# Substitutions in a nanobody against a bacterial (2Fe-2S)-binding protein

The target was a bacterial (2Fe-2S)-binding protein: MPLLDVEGFGTIDADDGTRLVNAVRATGADIGHRCGGQAKCTTCRVTFSEGEPGPMTRAEYDKLAQTNALGDYRLACQIRVDRPMTVTPLMLAEEMGWDNPGPEPAADVEPEAQWHEREALASEE

The starting nanobody, numbered sequentially along its chain, was: QVQLVETGGGLVQPGGSLRLSCTASGFSIRKYRLTWYRQAPGKQRELVAVILPGGDEINYTDSVRGRFTISRDNTKNMVYLQMNSLKPEDTAVYYCNVNGSSSWGQGTQVTVSS

Backbone model:
């Protein structure tokens, strides 16, 4: 079981393939997921200090490109925990003044659980 | 070594202004969420303001909204809190924090008294 360390919230052993946004929630962190895990927002922003995967879903790549954020952060709703990871959530509901983090994300990645190399995603724009 | 040092506190009259500074060393603040907290004697530490990397999202607790302004200067590796229209209830030790870290500096005392 890969170890997930969420800076400020502690460490858990995540089942392999667990949706990162849900693994972060399991530590008690109120990470944002205002669109419900559909990559339509950026409130599930994380940065990695260990274990950042290279590939992205089309939805993650397109959202980060649209907001000019490629290379700045990742969307936890579009990532599975499949290796040891250390992450920092950037938007927490209490700090942002929200009543709640958003609708609960599904157990698996949506809208499409397929990952591609970033270079391939960039050339298909 | 990661370190945040708060400065700029002092004694000020009600209605006055102060500018707090937080100087970071040992890392660049560019990638980090930065917050100001405050703690009055006998009270719990409370959020004052938050600013995300790049400065694109900011929030304030209701009691300071419209009076306080958080900002960051990535080239100087500093975070600021401009406090205007200060009230006695703003009296506290003010702390800056990075990414929700459990490590706290000594803070800077702000006292608002006639």
């Amino acid at each position: 079981m890969p170890l997930l360390d969420v800076e400020g919230f502690g460490t858990i052993d995540a089942d392999d393939g667990t949706r990162l946004v849900n693994a972060v929630r399991a530590t008690g962190a109120d990470i944002g997921h205002r669109c419900g895990g559909q990559a339509k927002c950026t409130t599930c922003r994380v940065t990695f200090s260990e274990g950042e995967p290279g590939p992205m879903t089309r939805a993650e790549y397109d959202k980060l490109a649209q907001t000019n954020a490629l290379g700045d952060y990742r969307l936890a709703c579009q990532i599975r925990v499949d290796r040891p990871m250390t992450v920092t959530p950037l938007m927490l509901a209490e700090e942002m003044g929200w009543d709640n983090p958003g609708p609960e994300p599904a157990a698996d990645v949506e809208p499409e659980a397929q990952w591609h190399e970033r270079e391939a995603l960039a050339s298909e724009e | 070594q990661v370190q945040l040092v708060e400065t700029g506190g002092g004694l000020v009259q009600p209605g006055g202004s102060l500018r707090l500074s937080c100087t970071a060393s040992g890392f660049s603040i560019r990638k980090y969420r930065l917050t100001w907290y405050r703690q009055a004697p006998g009270k719990q530490r409370e959020l004052v303001a938050v600013i995300l990397p790049g400065g694109d999202e900011i929030n304030y607790t209701d009691s300071v909204r419209g009076r306080f302004t958080i900002s960051r200067d990535n080239t100087k590796n500093m975070v600021y809190l401009q406090m205007n229209s200060l009230k006695p209830e703003d009296t506290a030790v003010y702390y800056c924090n990075v990414n929700g870290s459990s490590s706290w500096g000594q803070g800077t005392q702000v006292t608002v008294s006639s």

Nothing was measured: the structures were predicted, and the effect of each change was judged from the computed interface.

1. The first variant paired p.Thr35Ile in the binder's CDR1 with p.Pro53Glu in CDR2, and ranked far below the starting design. Pro53 had rested against target Leu90, while Thr35 had only grazed target Glu95. Afterwards, the nanobody could not be placed reliably. Trading a rigid, nonpolar ring for a charge beside a leucine may have been costly, though either substitution could have been responsible.

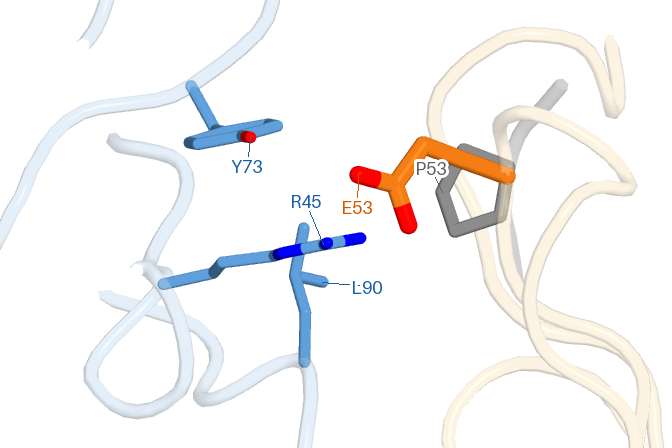
The p.Pro53Glu site, with the old side chain in gray, the new one in orange, and target Arg45, Tyr73 and Leu90 in blue. Throughout, dashed lines are the polar contacts of just the one model drawn; the text goes by what most predictions agree on, which may be fewer bonds.

2. With p.Arg30Gln and p.Arg33Lys in CDR1, the modelled interface was about as good as before, and the starting design stayed. Position 30 had no consistent contact in either form. Lys33 preserved arginine's salt bridge to target Glu95, its hydrogen bond to the Pro89 backbone and its packing on Leu90, but no longer packed against Leu92 or Glu95. Another long, positive side chain apparently covered the essentials.

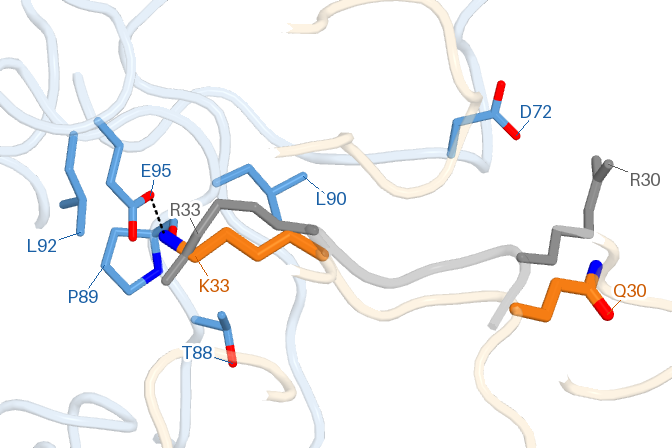
The substitutions p.Arg33Lys and p.Arg30Gln, with target Asp72, Thr88, Pro89, Leu90, Leu92 and Glu95.

3. On its own, p.Gly54Phe in CDR2 improved the modelled interface. Glycine had made no lasting contact, whereas the phenylalanine ring lay against target Thr47, Asp72, Tyr73 and Leu90. Nearby, binder Leu52 gained target Met96, while binder Asp56 lost its salt bridge to Arg45 and binder Glu57 its packing on Met91. Covering an unused patch with a broad aromatic ring probably outweighed those losses. This became the best design so far.

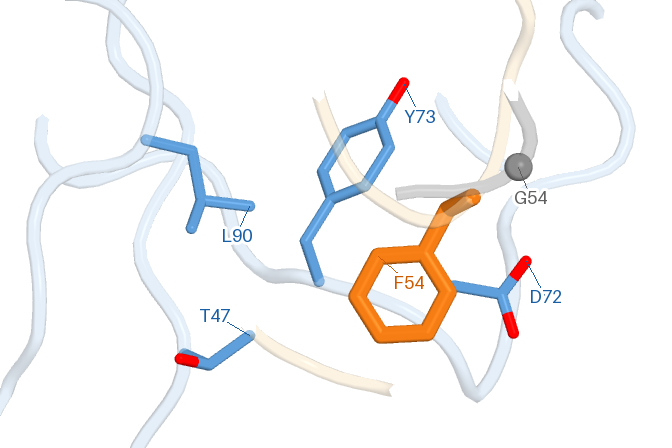
A close-up of p.Gly54Phe with target Thr47, Asp72, Tyr73 and Leu90.

4. Combining p.Arg33Trp in CDR1 with p.Asn99Tyr in CDR3 made the nanobody much less likely to bind, by the model. Arg33 had formed the salt bridge to target Glu95, and Asn99 had leaned on target Thr88. The variant had no dependable pose and was dropped. Tryptophan cannot supply arginine's charge, and either new ring might have crowded the interface.

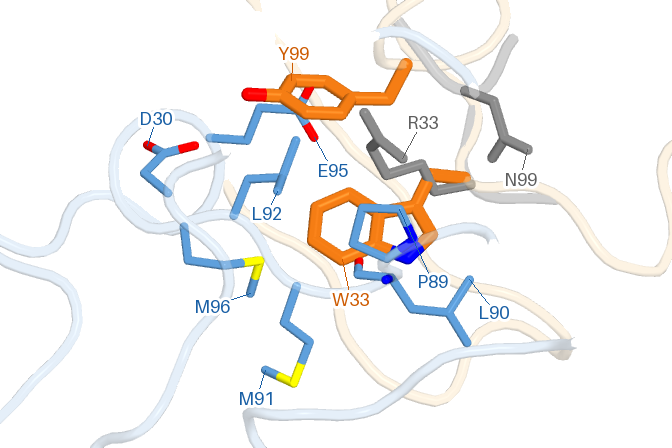
The p.Arg33Trp and p.Asn99Tyr variant laid onto the earlier pose, with target residues including Pro89, Leu90, Leu92 and Glu95.

5. Next came p.Lys31Arg in CDR1 and p.Phe54Gly, which together ranked lower than the best design so far. Arg31 skimmed target Thr47 and Leu90 just as lysine had, but Gly54 gave up all the ring's contacts. Binder Leu52 exchanged target Met96 for Leu90, and binder Asn99 gained a hydrogen bond to target Thr88. Those adjustments seemed too little to replace the phenylalanine, which was retained.

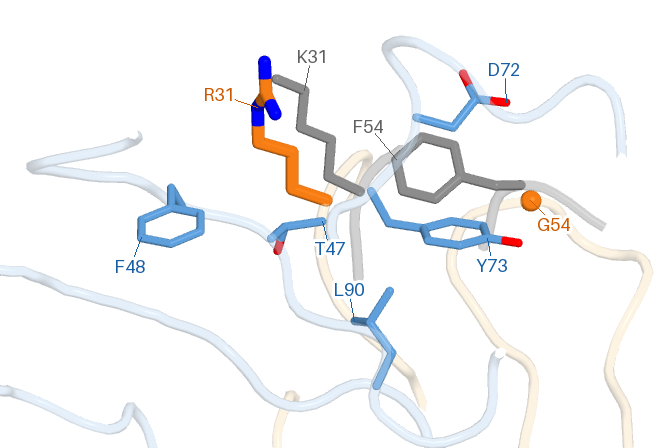
The substitutions p.Phe54Gly and p.Lys31Arg, with target Thr47, Phe48, Asp72, Tyr73 and Leu90.

6. The pair p.Lys31Asn and p.Leu52Ile was expected neither to help nor to hurt, and was not carried forward. Asn31 only brushed target Leu90. In CDR2, Ile52 kept leucine's contacts with target Met91 and Met96 and added Leu90, which binder Arg33 stopped touching. Binder Phe54 gained a backbone hydrogen bond to target Arg45, and binder Glu57 packed against Met91 again. The methionine surface appeared to accept another aliphatic residue of the same size.

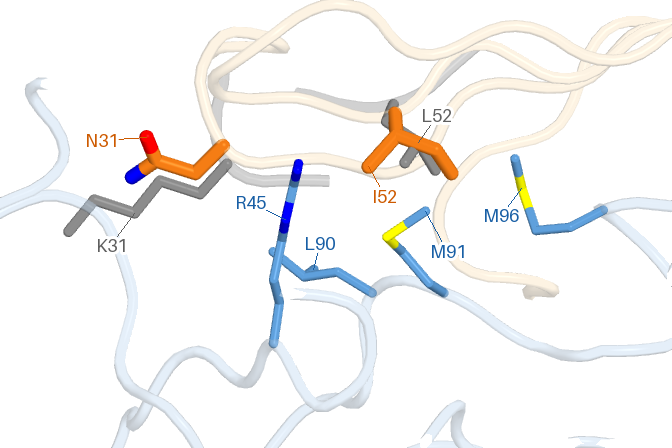
A view of p.Leu52Ile and p.Lys31Asn with target Arg45, Leu90, Met91 and Met96.

7. When p.Arg33Leu was joined by p.Asn59Phe in CDR2, the modelled interface deteriorated sharply. Asn59 had hydrogen-bonded to the backbone of Glu95 and Met96 in a short target helix, where Arg33 also made its salt bridge. No trustworthy arrangement emerged for the variant. Neither new side chain can form those polar links, a plausible explanation that leaves each substitution's share unknown.

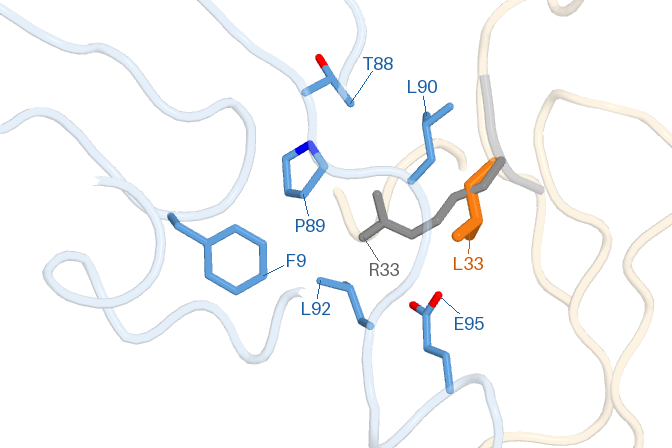
The p.Arg33Leu site, overlaid on the earlier pose, with target Phe9, Thr88, Pro89, Leu90, Leu92 and Glu95.

8. The single substitution p.Pro53His was expected to hurt badly. Proline had sat against target Leu90, and with histidine the nanobody's position became uncertain. The larger, more polar ring may have fitted poorly there, or CDR2 may have needed proline's restricted backbone to hold its shape. Either reading would also fit the earlier glutamate variant.

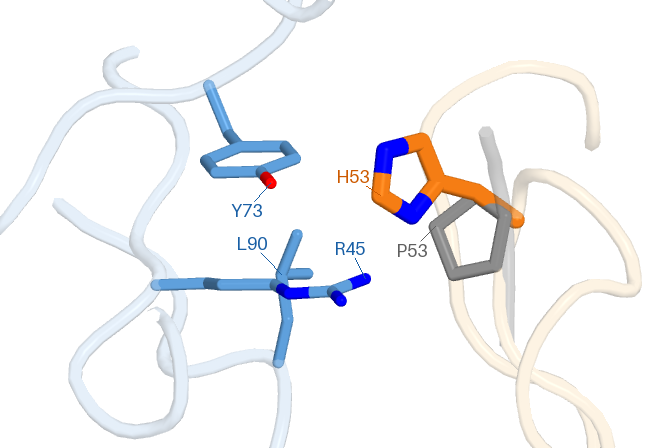
A close-up of p.Pro53His with target Arg45, Tyr73 and Leu90.

9. A variant carrying p.Lys31Thr in CDR1 and p.Gly100Ser in CDR3 ranked higher and became the best design so far. Thr31, like lysine, made only glancing contact with target Thr47 and Leu90. Ser100 packed against Phe9 on a target strand, where glycine had lacked a regular partner. A small side chain filling that gap is an appealing explanation, but the substitutions were not tested separately. Both joined Phe54 in later variants.

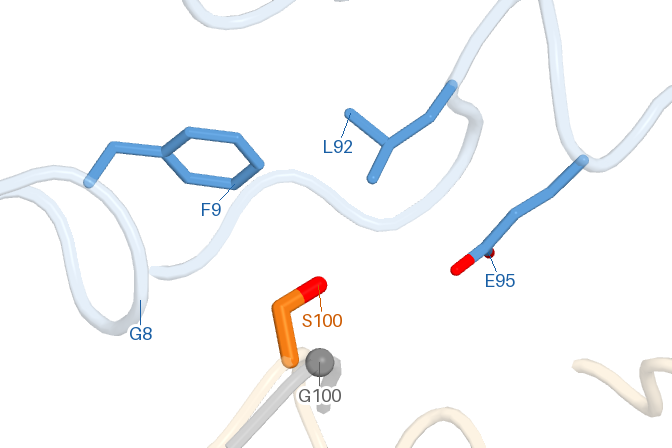
The p.Gly100Ser site with target Gly8, Phe9, Leu92 and Glu95.

10. With p.Phe54Asp and p.Asn99Pro, the nanobody was less likely to bind, by the model. Asp54 lost the aromatic packing and brought a negative charge close to target Asp72, probably causing repulsion. Pro99 still touched target Thr88, adding contact with Glu7 and a backbone-to-backbone hydrogen bond with Gly8, but neighbouring binder Ser100 lost Phe9. New packing of binder Leu52 on target Leu90, and of binder Glu57 on Met91, did not make up the difference.

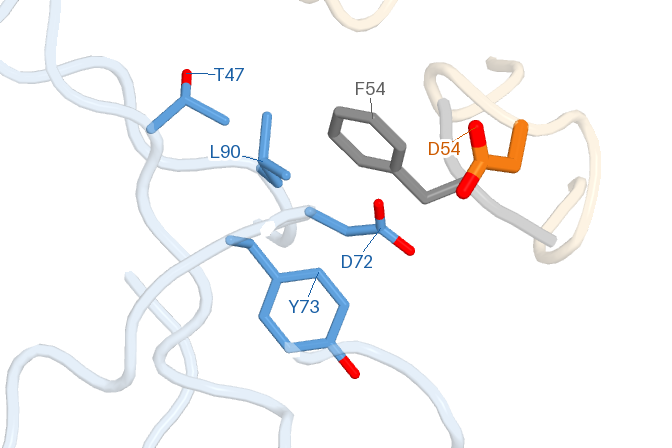
A view of p.Phe54Asp with target Thr47, Asp72, Tyr73 and Leu90.

11. After p.Asn99Gln alone, the modelled interface deteriorated. Glutamine offers the same amide on a side chain one carbon longer, and it still rested on target Thr88. The visible loss was next door, where binder Ser100 again came away from target Phe9. This suggested that Asn99 helped position CDR3 so that its neighbour could reach the target.

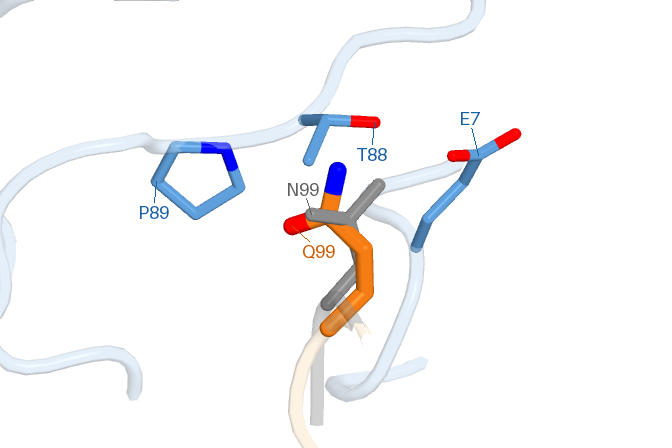
The p.Asn99Gln site with target Glu7, Thr88 and Pro89.

12. Two CDR2 substitutions, p.Leu52Tyr and p.Glu57Met, gave a variant that ranked far lower. In the best design so far, Leu52 nestled against target Met91 and Met96, and Glu57 formed a salt bridge with target Arg45. The prediction offered no convincing complex for the variant. Tyrosine may have been too bulky for the methionine surface, and Met57 had no charge to pair with the arginine.

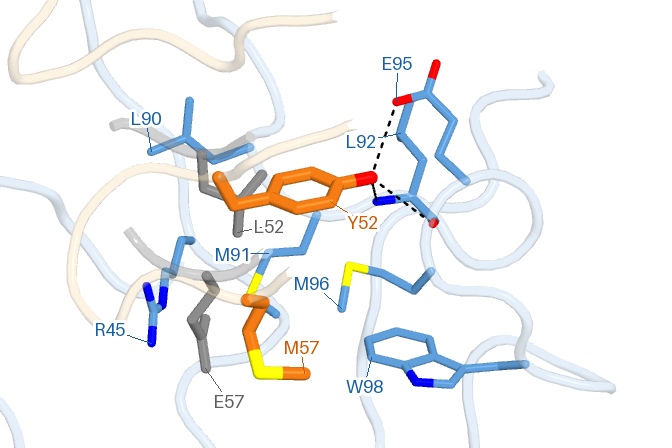
The substitutions p.Leu52Tyr and p.Glu57Met, with target residues including Arg45, Met91, Met96 and Trp98.

13. Shortening the acidic side chain with p.Glu57Asp left the ranking essentially unchanged. Aspartate formed the same salt bridge to target Arg45, perhaps because the long, flexible arginine could accommodate either reach. Side-chain length seemed to matter little between these two acids, and the best design so far kept Glu57.

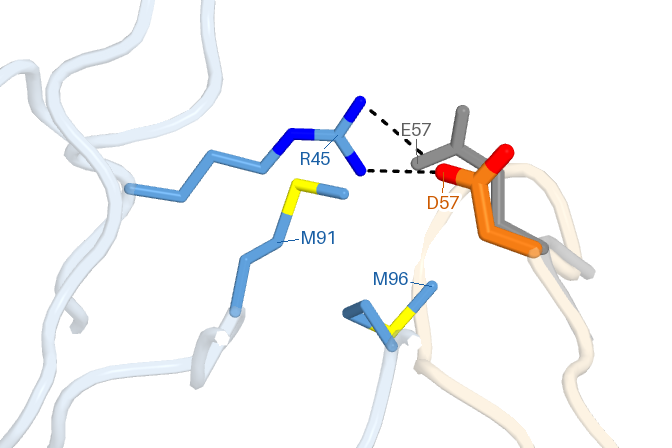
A close-up of p.Glu57Asp with target Arg45, Met91 and Met96.

14. Together, the reversions p.Phe54Gly and p.Ser100Gly were expected to hurt a great deal. Gly54 no longer covered the patch around target Tyr73, and Gly100 lost target Phe9, coming only just within reach of Gly8. Binder Arg33 also lost target Leu92, although binder Glu57 gained Met91. Removing packing from two loops at once probably explained the size of the drop, which the remaining Thr31 did not prevent.

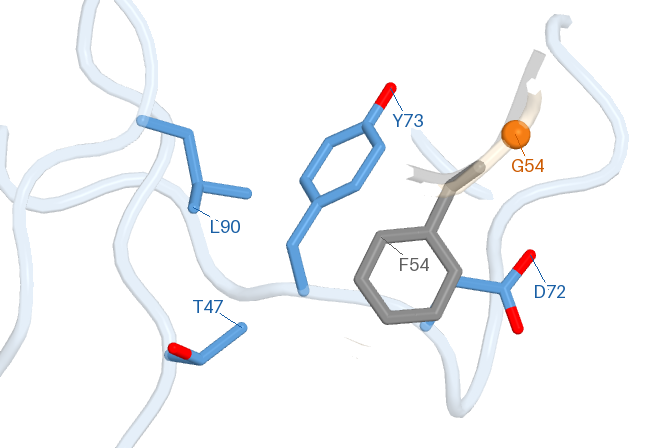
The p.Phe54Gly site with target Thr47, Asp72, Tyr73 and Leu90.

15. By itself, p.Leu52Phe made binding far less likely, according to the model. Leucine had fitted against target Met91 and Met96, whereas the phenylalanine variant found no reliable placement. Hydrophobicity alone was evidently insufficient. Taken with the isoleucine and tyrosine variants, this pointed to a space that suited a branched aliphatic side chain but was too tight for an aromatic ring.

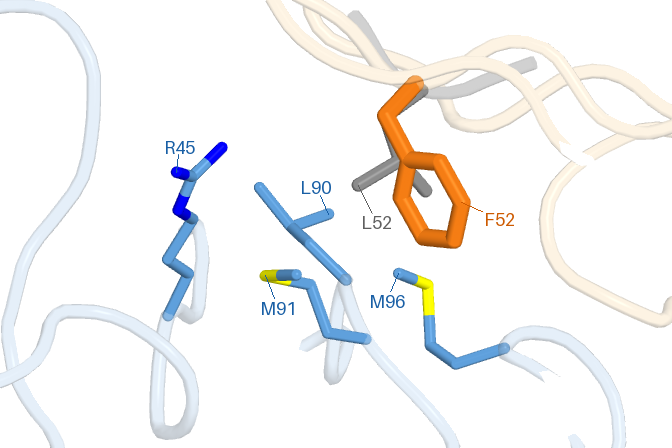
A view of p.Leu52Phe with target Arg45, Leu90, Met91 and Met96.

16. With p.Phe54Ile and p.Asn59Leu in CDR2, the modelled interface deteriorated severely. The complex was too uncertain for new contacts to be read. Isoleucine lacks the flat face that Phe54 had laid on the target's Tyr73 patch, and leucine cannot reproduce the side-chain hydrogen bonds from Asn59 to the target helix. Both variants with a nonpolar residue at 59 fared very poorly, but each carried a second substitution.

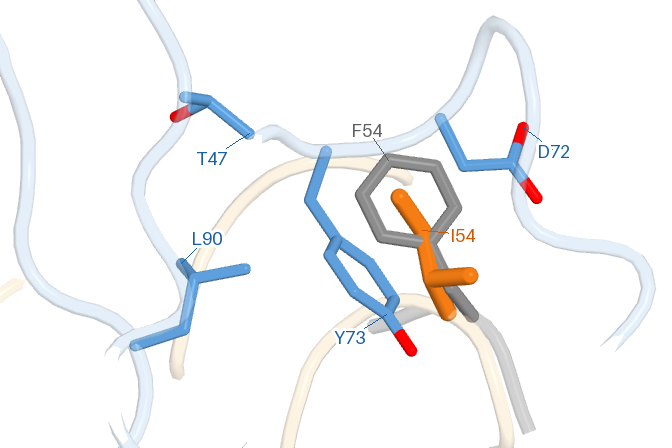
The p.Phe54Ile site, overlaid on the earlier pose, with target Thr47, Asp72, Tyr73 and Leu90.

17. In CDR3, the combination of p.Asn99Asp and p.Ser100His ranked much lower. Asn99 and Ser100 had touched target Thr88 and Phe9, respectively, and without them no well-defined binding position was predicted. Aspartate might have been repelled by nearby target Glu7, or histidine might have been too large for serine's place. The best design so far was unchanged.

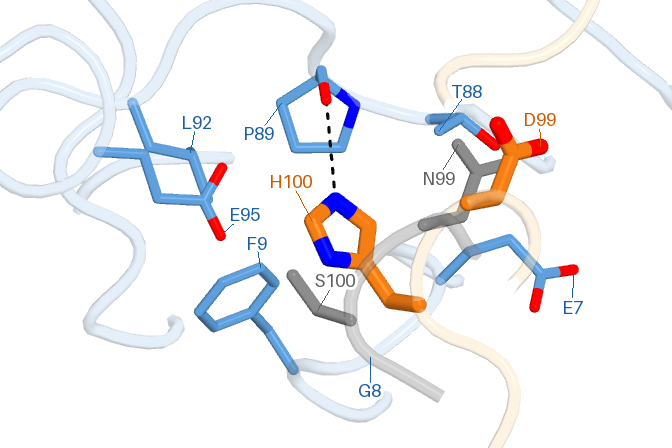
The substitutions p.Ser100His and p.Asn99Asp, with target residues including Glu7, Gly8, Phe9 and Thr88.

18. Pairing p.Tyr32Lys in CDR1 with p.Asp56Gly in CDR2 improved the modelled interface, and both were kept. Neither position made a consistent contact with the target before or after, so the contacts did not explain the gain. An effect on loop shape or overall charge was possible, but remained a guess.

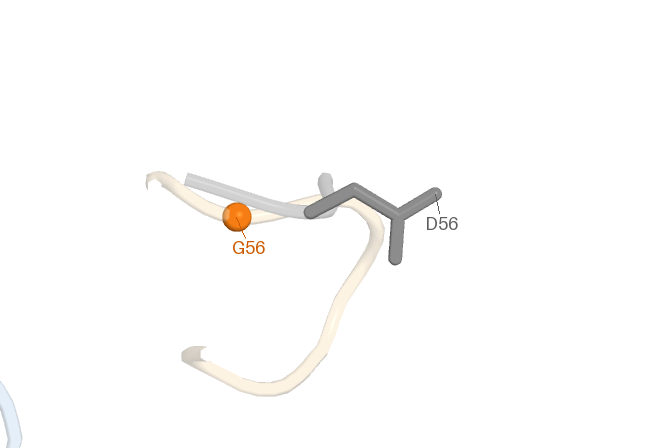
A close-up of p.Asp56Gly, with no target residue near enough to be drawn.

The best design overall ranked far above the start and carried p.Lys31Thr, p.Tyr32Lys, p.Gly54Phe, p.Asp56Gly and p.Gly100Ser. Its interface was predicted with confidence, and its sequence was: QVQLVETGGGLVQPGGSLRLSCTASGFSIRTKRLTWYRQAPGKQRELVAVILPFGGEINYTDSVRGRFTISRDNTKNMVYLQMNSLKPEDTAVYYCNVNSSSSWGQGTQVTVSS

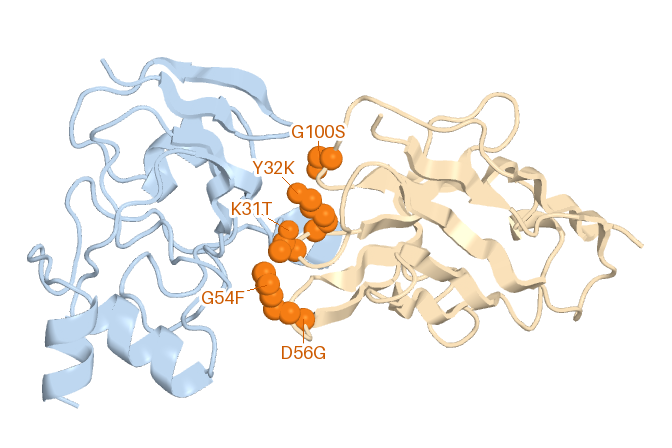
The whole final complex, with the target in pale blue, the binder in pale orange and the side chains that differ from the start as orange spheres.

Against this target, the predictions favored a binder that gripped the stretch from Thr88 to Met96 with both polar links and close packing. Binder position 33 suited a long, positive side chain, arginine or lysine, able to reach target Glu95 and the Pro89 backbone. Binder Asn59 supplied hydrogen bonds to the helix backbone, although its importance was never tested alone. Binder Leu47 and Val50 also packed against target Glu95 but were never varied.

Around that core, the preferred CDR2 had leucine or isoleucine at 52 against the target's methionines, proline at 53 against Leu90, and phenylalanine at 54 across Thr47, Asp72, Tyr73 and Leu90. That phenylalanine was the only gain traced to a single substitution. Either acidic residue at binder position 57 paired with target Arg45. In CDR3, the predictions favored the compact pair Asn99 and Ser100, resting on target Thr88 and Phe9.

The changes to avoid, by these predictions, were an aromatic ring at binder position 52, replacement of Pro53, glutamine at 99, and loss of the ring at 54, including its exchange for an acid beside target Asp72. Nonpolar residues at 33 or 59 and histidine at 100 also looked unfavorable, though that evidence came only from paired substitutions.